The surface this nanobody covers is a patchwork of helix, strand and loop, with hydrophobic side chains lying beside exposed backbone groups. It belongs to the EIIA component of the ascorbate-specific PTS system from Clostridia.

Target sequence: MDKILNESHIRIKEKAADWEEAVRKAGAVLVEEGSIRPAYVEKMIQSVKELGPYIVIMPGFALAHAAPCEDVVKSDMALITLDTPVEFGSPNDPVSVLLCLGCTDSTSHLDTLSRVAETLLVEERIDMIAKADSVEEVVRIMAGKEMPA

Starting nanobody: EVQLLESGGGLVQPGGSLRLSCAASGRISFLGGMGWFRQAPGKGREFVATIVLSNDITYYGDSVKGRFTISRDNSKNTAYLQMNSLRAEDTAVYYCAAEDFFSPGFRPPEEYDYWGQGTQVTVSS

Predicted starting complex, target first:
Amino acid sequence: MDKILNESHIRIKEKAADWEEAVRKAGAVLVEEGSIRPAYVEKMIQSVKELGPYIVIMPGFALAHAAPCEDVVKSDMALITLDTPVEFGSPNDPVSVLLCLGCTDSTSHLDTLSRVAETLLVEERIDMIAKADSVEEVVRIMAGKEMPA
Amino acid sequence: EVQLLESGGGLVQPGGSLRLSCAASGRISFLGGMGWFRQAPGKGREFVATIVLSNDITYYGDSVKGRFTISRDNSKNTAYLQMNSLRAEDTAVYYCAAEDFFSPGFRPPEEYDYWGQGTQVTVSS
Repeated sequence: MDKILNESHIRIKEKAADWEEAVRKAGAVLVEEGSIRPAYVEKMIQSVKELGPYIVIMPGFALAHAAPCEDVVKSDMALITLDTPVEFGSPNDPVSVLLCLGCTDSTSHLDTLSRVAETLLVEERIDMIAKADSVEEVVRIMAGKEMPA
Repeated sequence: EVQLLESGGGLVQPGGSLRLSCAASGRISFLGGMGWFRQAPGKGREFVATIVLSNDITYYGDSVKGRFTISRDNSKNTAYLQMNSLRAEDTAVYYCAAEDFFSPGFRPPEEYDYWGQGTQVTVSS
């Protein structure tokens, strides 16, 4: 799990005017890695438009994903933080941290998703990531080495 | 392994109400969902309702929207389906279903990871 989200898959303090641009920026990390095709990013956006902001799973945090499909080349994940939070229309708004997930199928990634959830289900940790000033700091928080007193 | 146990089914008159419960005996992922399907004799399983466990967003099938309400008690690992204004066409076996990773809206039955044994609801005069 710790090796899945390395420094090259993390971008901090990204600028986005709205949630749609934020999702595109999170997805662009995986497109650049060759892990997903641009069409998958459009599917993520369309899913939120059709079904509402189900991807905002904790205060301040969205897990951008769509159903597995051919546009996912390999399973991968990327994280971005936003300079200014965006609104999805969710009870958990505003969002400052997005994790983009590409899965090749819906069952083979449950262990990965569970470990991500365990890492990020602490609201204080989401806030720490949102405020991080370096990619190294985000990695330390994700590894559980940053615990506020 | 998660096991789901439904209760609350029975015989009710048209216009009446029933409340179904689904208790889970294991842990469903916080990222998962719980919901209900139903199956009338000779028909496939029809989506009834689902609730997203991370944020309580709910989705309903068109035939039950406005009459049925799904809810849950996080502390008891239990989902509820309040069924009001029941009609004869609501007669079916109702199945609780759950998945460890929620995807949005209506999902076909084959996408759910766990199933209950079902409880009969009969709406008859």

All structures and outcomes here come from computed predictions, and no affinity has been measured. Residues are numbered sequentially along each chain, without an antibody numbering scheme.

At the start, CDR1 lies against target Ile57, Leu113, Ala117 and Leu121. CDR2 follows the target from Leu51 to Ile57, and CDR3 reaches target Tyr54, His65 and Leu113. Each trial mutates the best binder so far, called the incumbent, and is compared with it.

How does Ser103Phe, at a CDR3 serine with no lasting target contact, affect the starting design?

Prediction: It probably outperforms it by a wide margin, and becomes the incumbent. The new ring packs against target His65, Pro68, Cys103, Ser106 and Leu110, apparently filling space that serine leaves empty. Binder Phe101 also gains target Leu101, and binder Phe102 forms a backbone hydrogen bond to target His65, while binder Leu31 loses target Ile57.

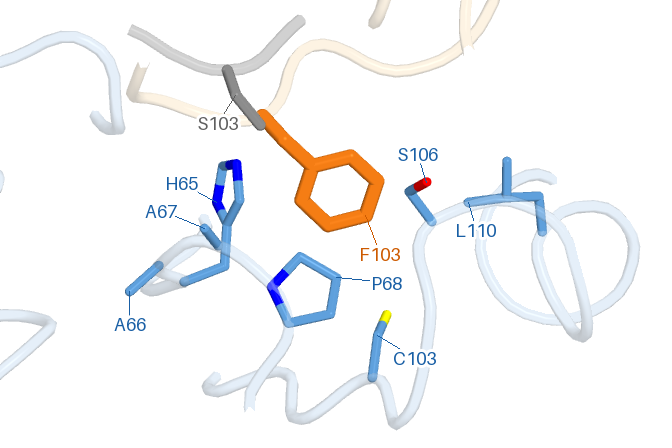
Ser103Phe, with the old side chain in gray, the new one in orange, and target residues including His65, Pro68 and Leu110 in blue. Throughout, dashed lines are the polar contacts of just the one model drawn; the text goes by what most predictions agree on, which may be fewer bonds.

Binder Ser54 touches target Ile57, binder Phe103 has the contacts just described, and binder Pro104 meets target Ser47, Tyr54, Ala66 and Ala67. Would Ser54Phe + Phe103Ser + Pro104Gly bind better or worse than the incumbent?

Prediction: Far worse. The variant cannot be placed reliably on the target, so its contacts are unknown. Giving up the ring at position 103 is a likely cause and glycine may loosen CDR3, but the effects are not separated.

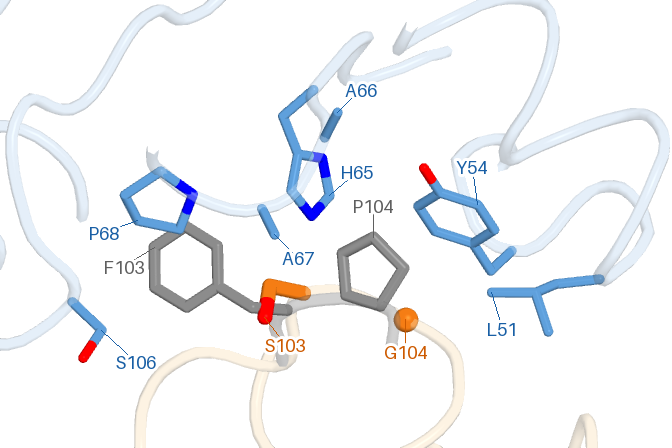
Phe103Ser + Pro104Gly, laid onto the earlier design's pose, near target Tyr54, His65 and Pro68.

In CDR2, Ser54 and Ile57 touch target Ile57 and Pro53 respectively, while Phe101 of CDR3 sits among target Leu63, His65, Leu101 and Leu110. Does Ser54Tyr + Ile57Asn + Phe101Asn leave affinity intact?

Prediction: No, expected affinity drops sharply, and no trustworthy binding arrangement emerges. Replacing two hydrophobic side chains with polar amides plausibly undermines packing, though no single mutation can be blamed.

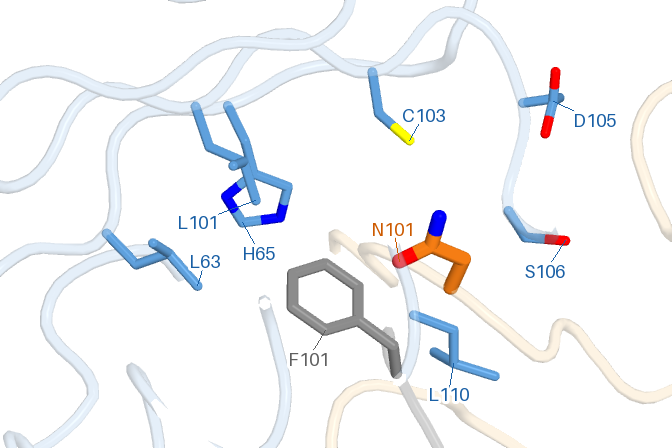
Phe101Asn among target Leu63, His65, Leu101 and Leu110.

Phe30 of CDR1 rests on target Met58 and Leu121, binder Ile57 meets target Pro53, and Asp100 of CDR3 has no persistent partner. Does Phe30Ile + Ile57Leu + Asp100Glu make a weaker binder?

Prediction: No, a stronger one, and all three mutations pass into the new incumbent. Binder Ile30 keeps only target Leu121, binder Leu57 reaches target Tyr54 as well as Pro53, and binder Glu100 still makes no steady contact. The hydrophobic residues may fit better, but the gain belongs to the set.

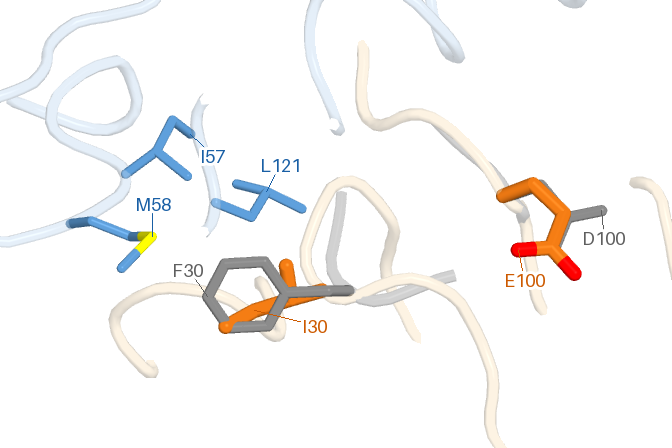
Phe30Ile + Asp100Glu, shown with target Ile57, Met58 and Leu121.

Leu31 of CDR1 now lies against target Ile57, Glu118 and Leu121. Is complex formation favored or disfavored by Leu31Ala?

Prediction: Disfavored, so leucine stays. Alanine only grazes target Ile57, and its methyl group seems too short to reach the target helix carrying Glu118 and Leu121.

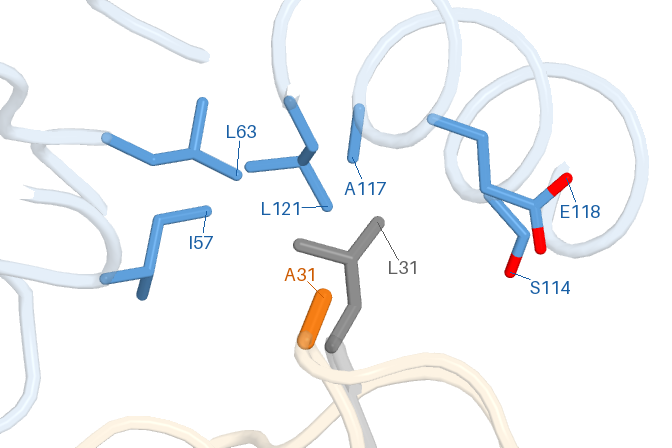
Leu31Ala beside target Ile57, Glu118 and Leu121.

How does the binder fare with Phe101Thr, which replaces the CDR3 ring lodged among target Leu63, His65, Leu101 and Leu110?

Prediction: It probably falls far below the incumbent. Threonine touches only target Leu113. Other contacts shift, with binder Leu31 trading target Leu121 for Leu63, and binder Glu100 and Phe103 picking up target Leu110 and Ala67 respectively. These apparently cannot compensate for putting a small, polar residue in a leucine-lined site.

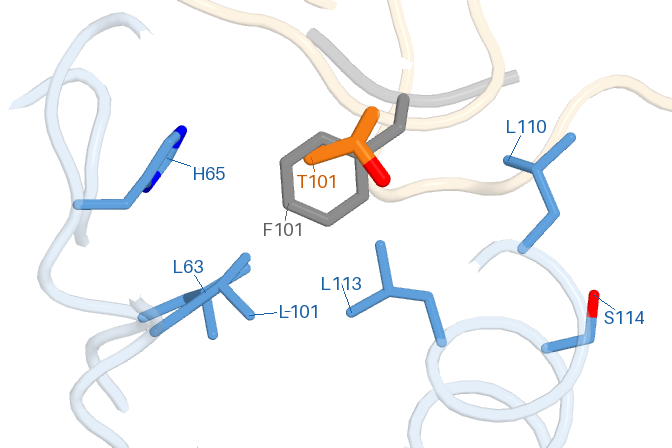
Phe101Thr with target Leu63, His65, Leu101, Leu110 and Leu113.

Gly105 of CDR3 only brushes target Leu51. Does Gly105Asp leave affinity where it is?

Prediction: No, computed affinity increases, and this variant becomes the incumbent. Aspartate merely skims target Ala67, so its own contacts do not explain the gain. Binder Pro104 and Phe106 gain packing against target Ser47 and Leu51 respectively, while binder Glu111 loses a hydrogen bond to target Ser106. Replacing a flexible glycine may settle the loop into a more useful shape.

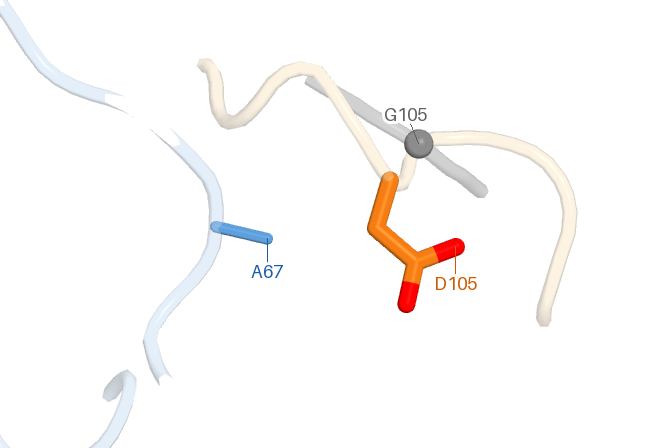
Gly105Asp next to target Ala67.

Tyr59 of CDR2 leans on target Leu51 and hydrogen-bonds to its backbone. Would the Tyr59Leu variant bind better or worse?

Prediction: Worse than the incumbent. Leucine preserves the packing but has no hydroxyl for the hydrogen bond, which is the likely cost. Binder Phe106 also loses target Leu51, although binder Ile30 gains target Ile57 and binder Glu111 recovers its bond to target Ser106.

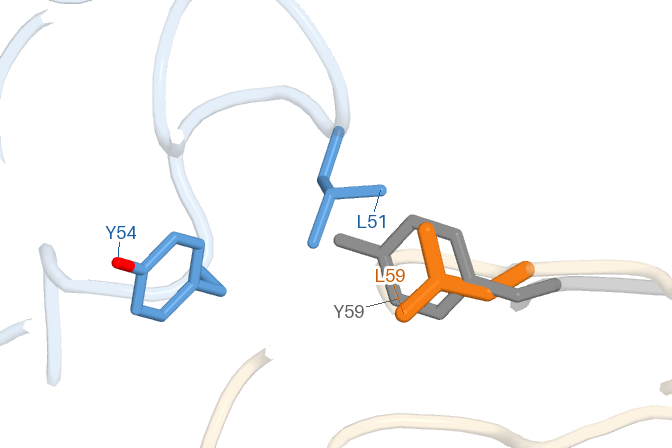
Tyr59Leu beside target Leu51 and Tyr54.

Phe101Tyr adds a hydroxyl to the ring surrounded by target Leu63, His65, Leu101 and Leu110. Does it weaken the binder?

Prediction: Yes, greatly. Tyrosine keeps only target Leu110 from that group and adds Leu113. Among other shifts, binder Phe103 loses target Leu110, and binder Ser29 loses its hydrogen bond to target Glu118. Burying a hydroxyl takes room and a polar partner, and this site may offer neither. Together with the threonine result, this suggests that both shape and nonpolar character matter.

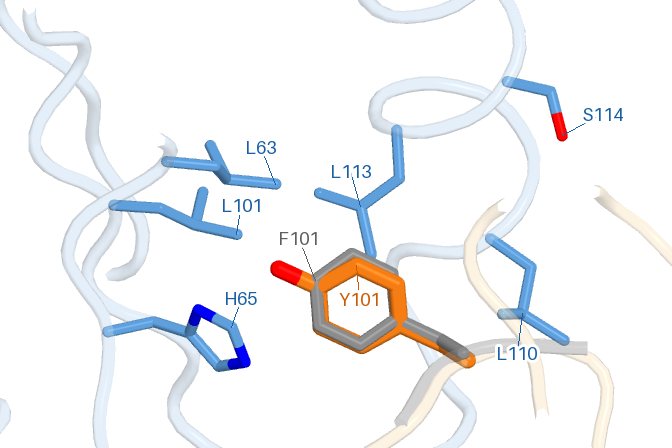
Phe101Tyr with target Leu63, His65, Leu110 and Leu113.

Pro104 of CDR3 nestles against target Ser47, Tyr54, Ala66 and Ala67. Does Pro104Ile favor or disfavor the complex?

Prediction: It strongly disfavors it. Isoleucine exchanges target Ala66 for Leu51 and keeps the other partners, but binder Ser29 and Phe103 again lose target Glu118 and Leu110 respectively. Proline probably contributes a backbone shape that hydrophobic bulk cannot replace.

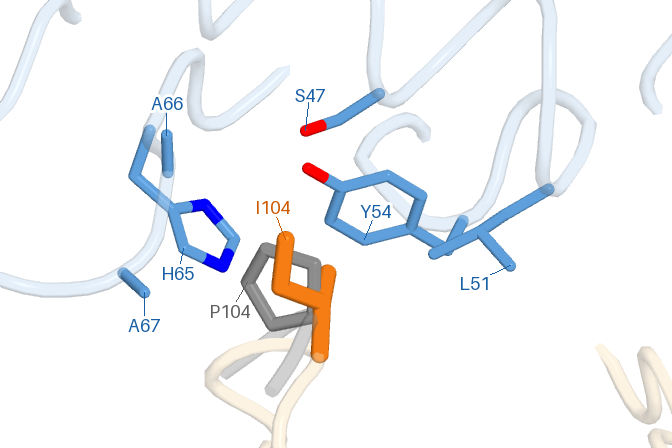
Pro104Ile among target Ser47, Leu51, Tyr54, Ala66 and Ala67.

Binder Leu57 spans target Pro53 and Tyr54. How does Leu57Ile, which restores the original CDR2 residue, compare with the incumbent?

Prediction: It probably matches it, and the incumbent keeps leucine. Isoleucine holds target Pro53 but not Tyr54, so that extra contact seems to matter little. This also cautions against crediting leucine for the earlier gain from three mutations.

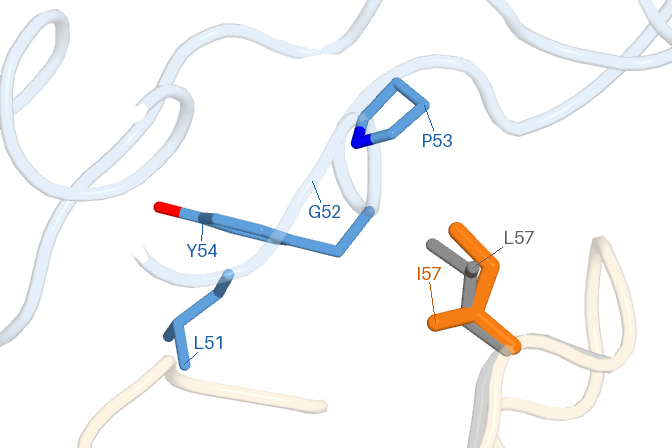
Leu57Ile near target Pro53 and Tyr54.

Binder Leu31 now touches target Ser114, Glu118 and Leu121, and binder Phe101 occupies its leucine-lined site. Binder Phe102 rests on target Tyr54 and bonds through its backbone to target His65. Would Leu31Phe + Phe101Thr + Phe102Leu bind better or worse?

Prediction: Much worse. Binder Phe31 meets target Ile57, Leu63, Leu113 and Ala117, but binder Thr101 reaches only target Leu113, and binder Leu102 retains just the backbone bond. Phe101Thr is very costly alone in an earlier incumbent and could explain much of this, leaving the effect of Leu31Phe unknown.

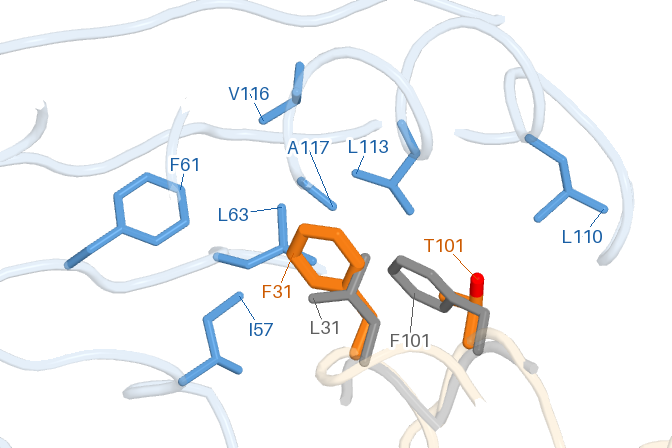
Leu31Phe + Phe101Thr with target Ile57, Leu63, Leu113 and Ala117.

Ser54 of CDR2 sits against target Ile57. Does affinity hold up under Ser54Phe alone?

Prediction: No, modelled affinity drops. The ring touches the same target residue and finds no new partner, while binder Leu57 loses target Pro53. The added bulk may nudge CDR2 away from the target loop.

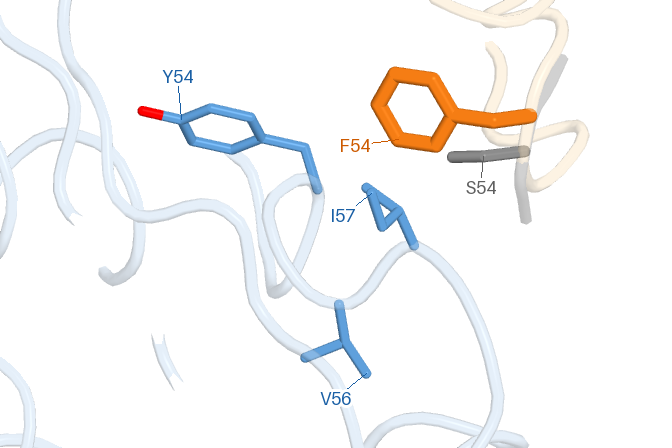
Ser54Phe beside target Tyr54, Val56 and Ile57.

Phe102 of CDR3 uses its ring to contact target Tyr54 and its backbone to bond with target His65. Does Phe102Leu by itself make a weaker binder?

Prediction: Yes, weaker. The hydrogen bond survives, as it needs no particular side chain, but the packing against target Tyr54 disappears. Leucine probably lacks the broad, flat face that suits this aromatic neighbor.

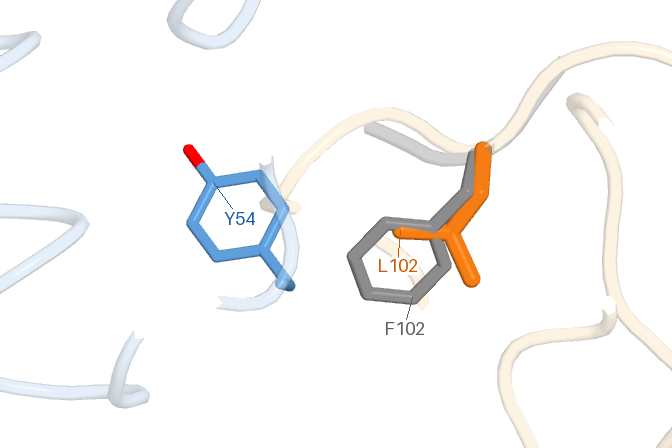
Phe102Leu next to target Tyr54.

Phe102Met puts a flexible, sulfur-containing chain in place of that same ring beside target Tyr54. Is complex formation favored or disfavored?

Prediction: Disfavored. Methionine likewise keeps the backbone bond to target His65 and loses target Tyr54. Two hydrophobic replacements falling short in the same way suggest a preference for an aromatic ring.

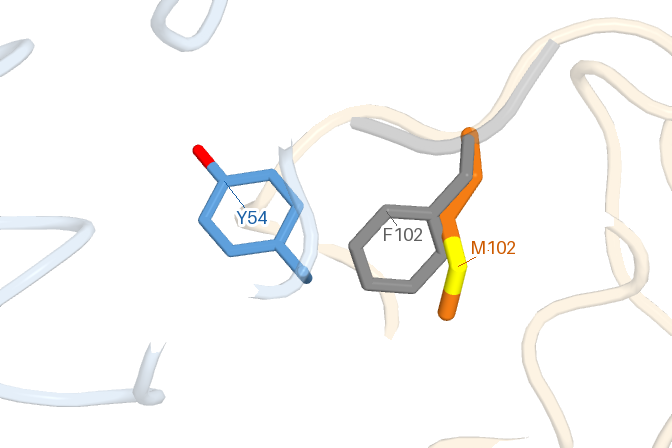
Phe102Met next to target Tyr54.

Ser29 of CDR1 hydrogen-bonds to target Glu118. What does Ser29Asn do to the binder?

Prediction: It probably performs about as well as the incumbent, which keeps serine. Asparagine gives up the bond and lightly touches target Ser114. The bond may be worth little because water can satisfy the same groups.

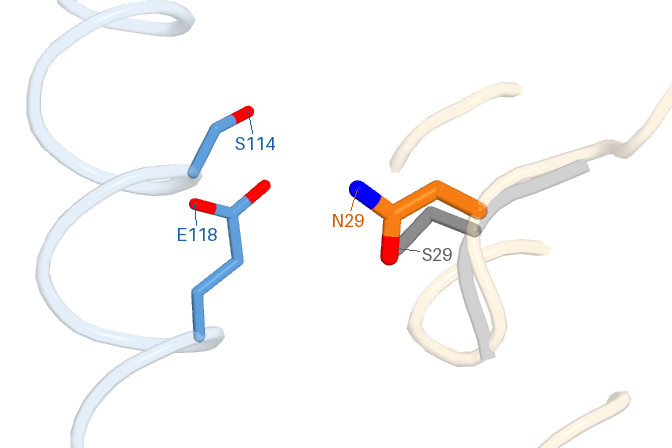
Ser29Asn near target Ser114 and Glu118.

The best design overall carries Phe30Ile + Ile57Leu + Asp100Glu + Ser103Phe + Gly105Asp. It is predicted to bind far better than the starting nanobody, with a confidently modelled interface.

Final sequence: EVQLLESGGGLVQPGGSLRLSCAASGRISILGGMGWFRQAPGKGREFVATIVLSNDLTYYGDSVKGRFTISRDNSKNTAYLQMNSLRAEDTAVYYCAAEEFFFPDFRPPEEYDYWGQGTQVTVSS

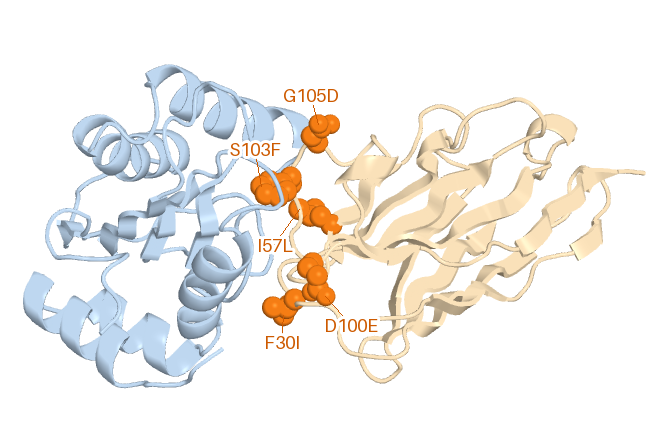
The whole final complex, with the target in pale blue, the binder in pale orange and the side chains that differ from the start as orange spheres.

Against this target, the predictions favor a CDR3 with three consecutive phenylalanines followed by a proline. Binder Phe101 fills the site formed by target Leu63, His65, Leu101 and Leu110, binder Phe102 presents a ring to target Tyr54, and binder Phe103 covers the patch around target Pro68 and Cys103. Binder Pro104 probably shapes the loop, and aspartate is preferred to glycine just after it.

Around that core, they favor a binder with leucine's reach at position 31, a small residue at 54, and a tyrosine at 59 that can bond to the backbone of target Leu51. Binder Asn55 also bonds to target backbone, at Tyr54 and Val56, but its importance is untested. There is latitude for leucine or isoleucine at binder position 57, and for serine or asparagine at 29. The changes to avoid, by these predictions, are polar side chains at 101, even tyrosine, the loss of a ring at 102 or 103, replacing the proline at 104, trimming 31 and crowding 54.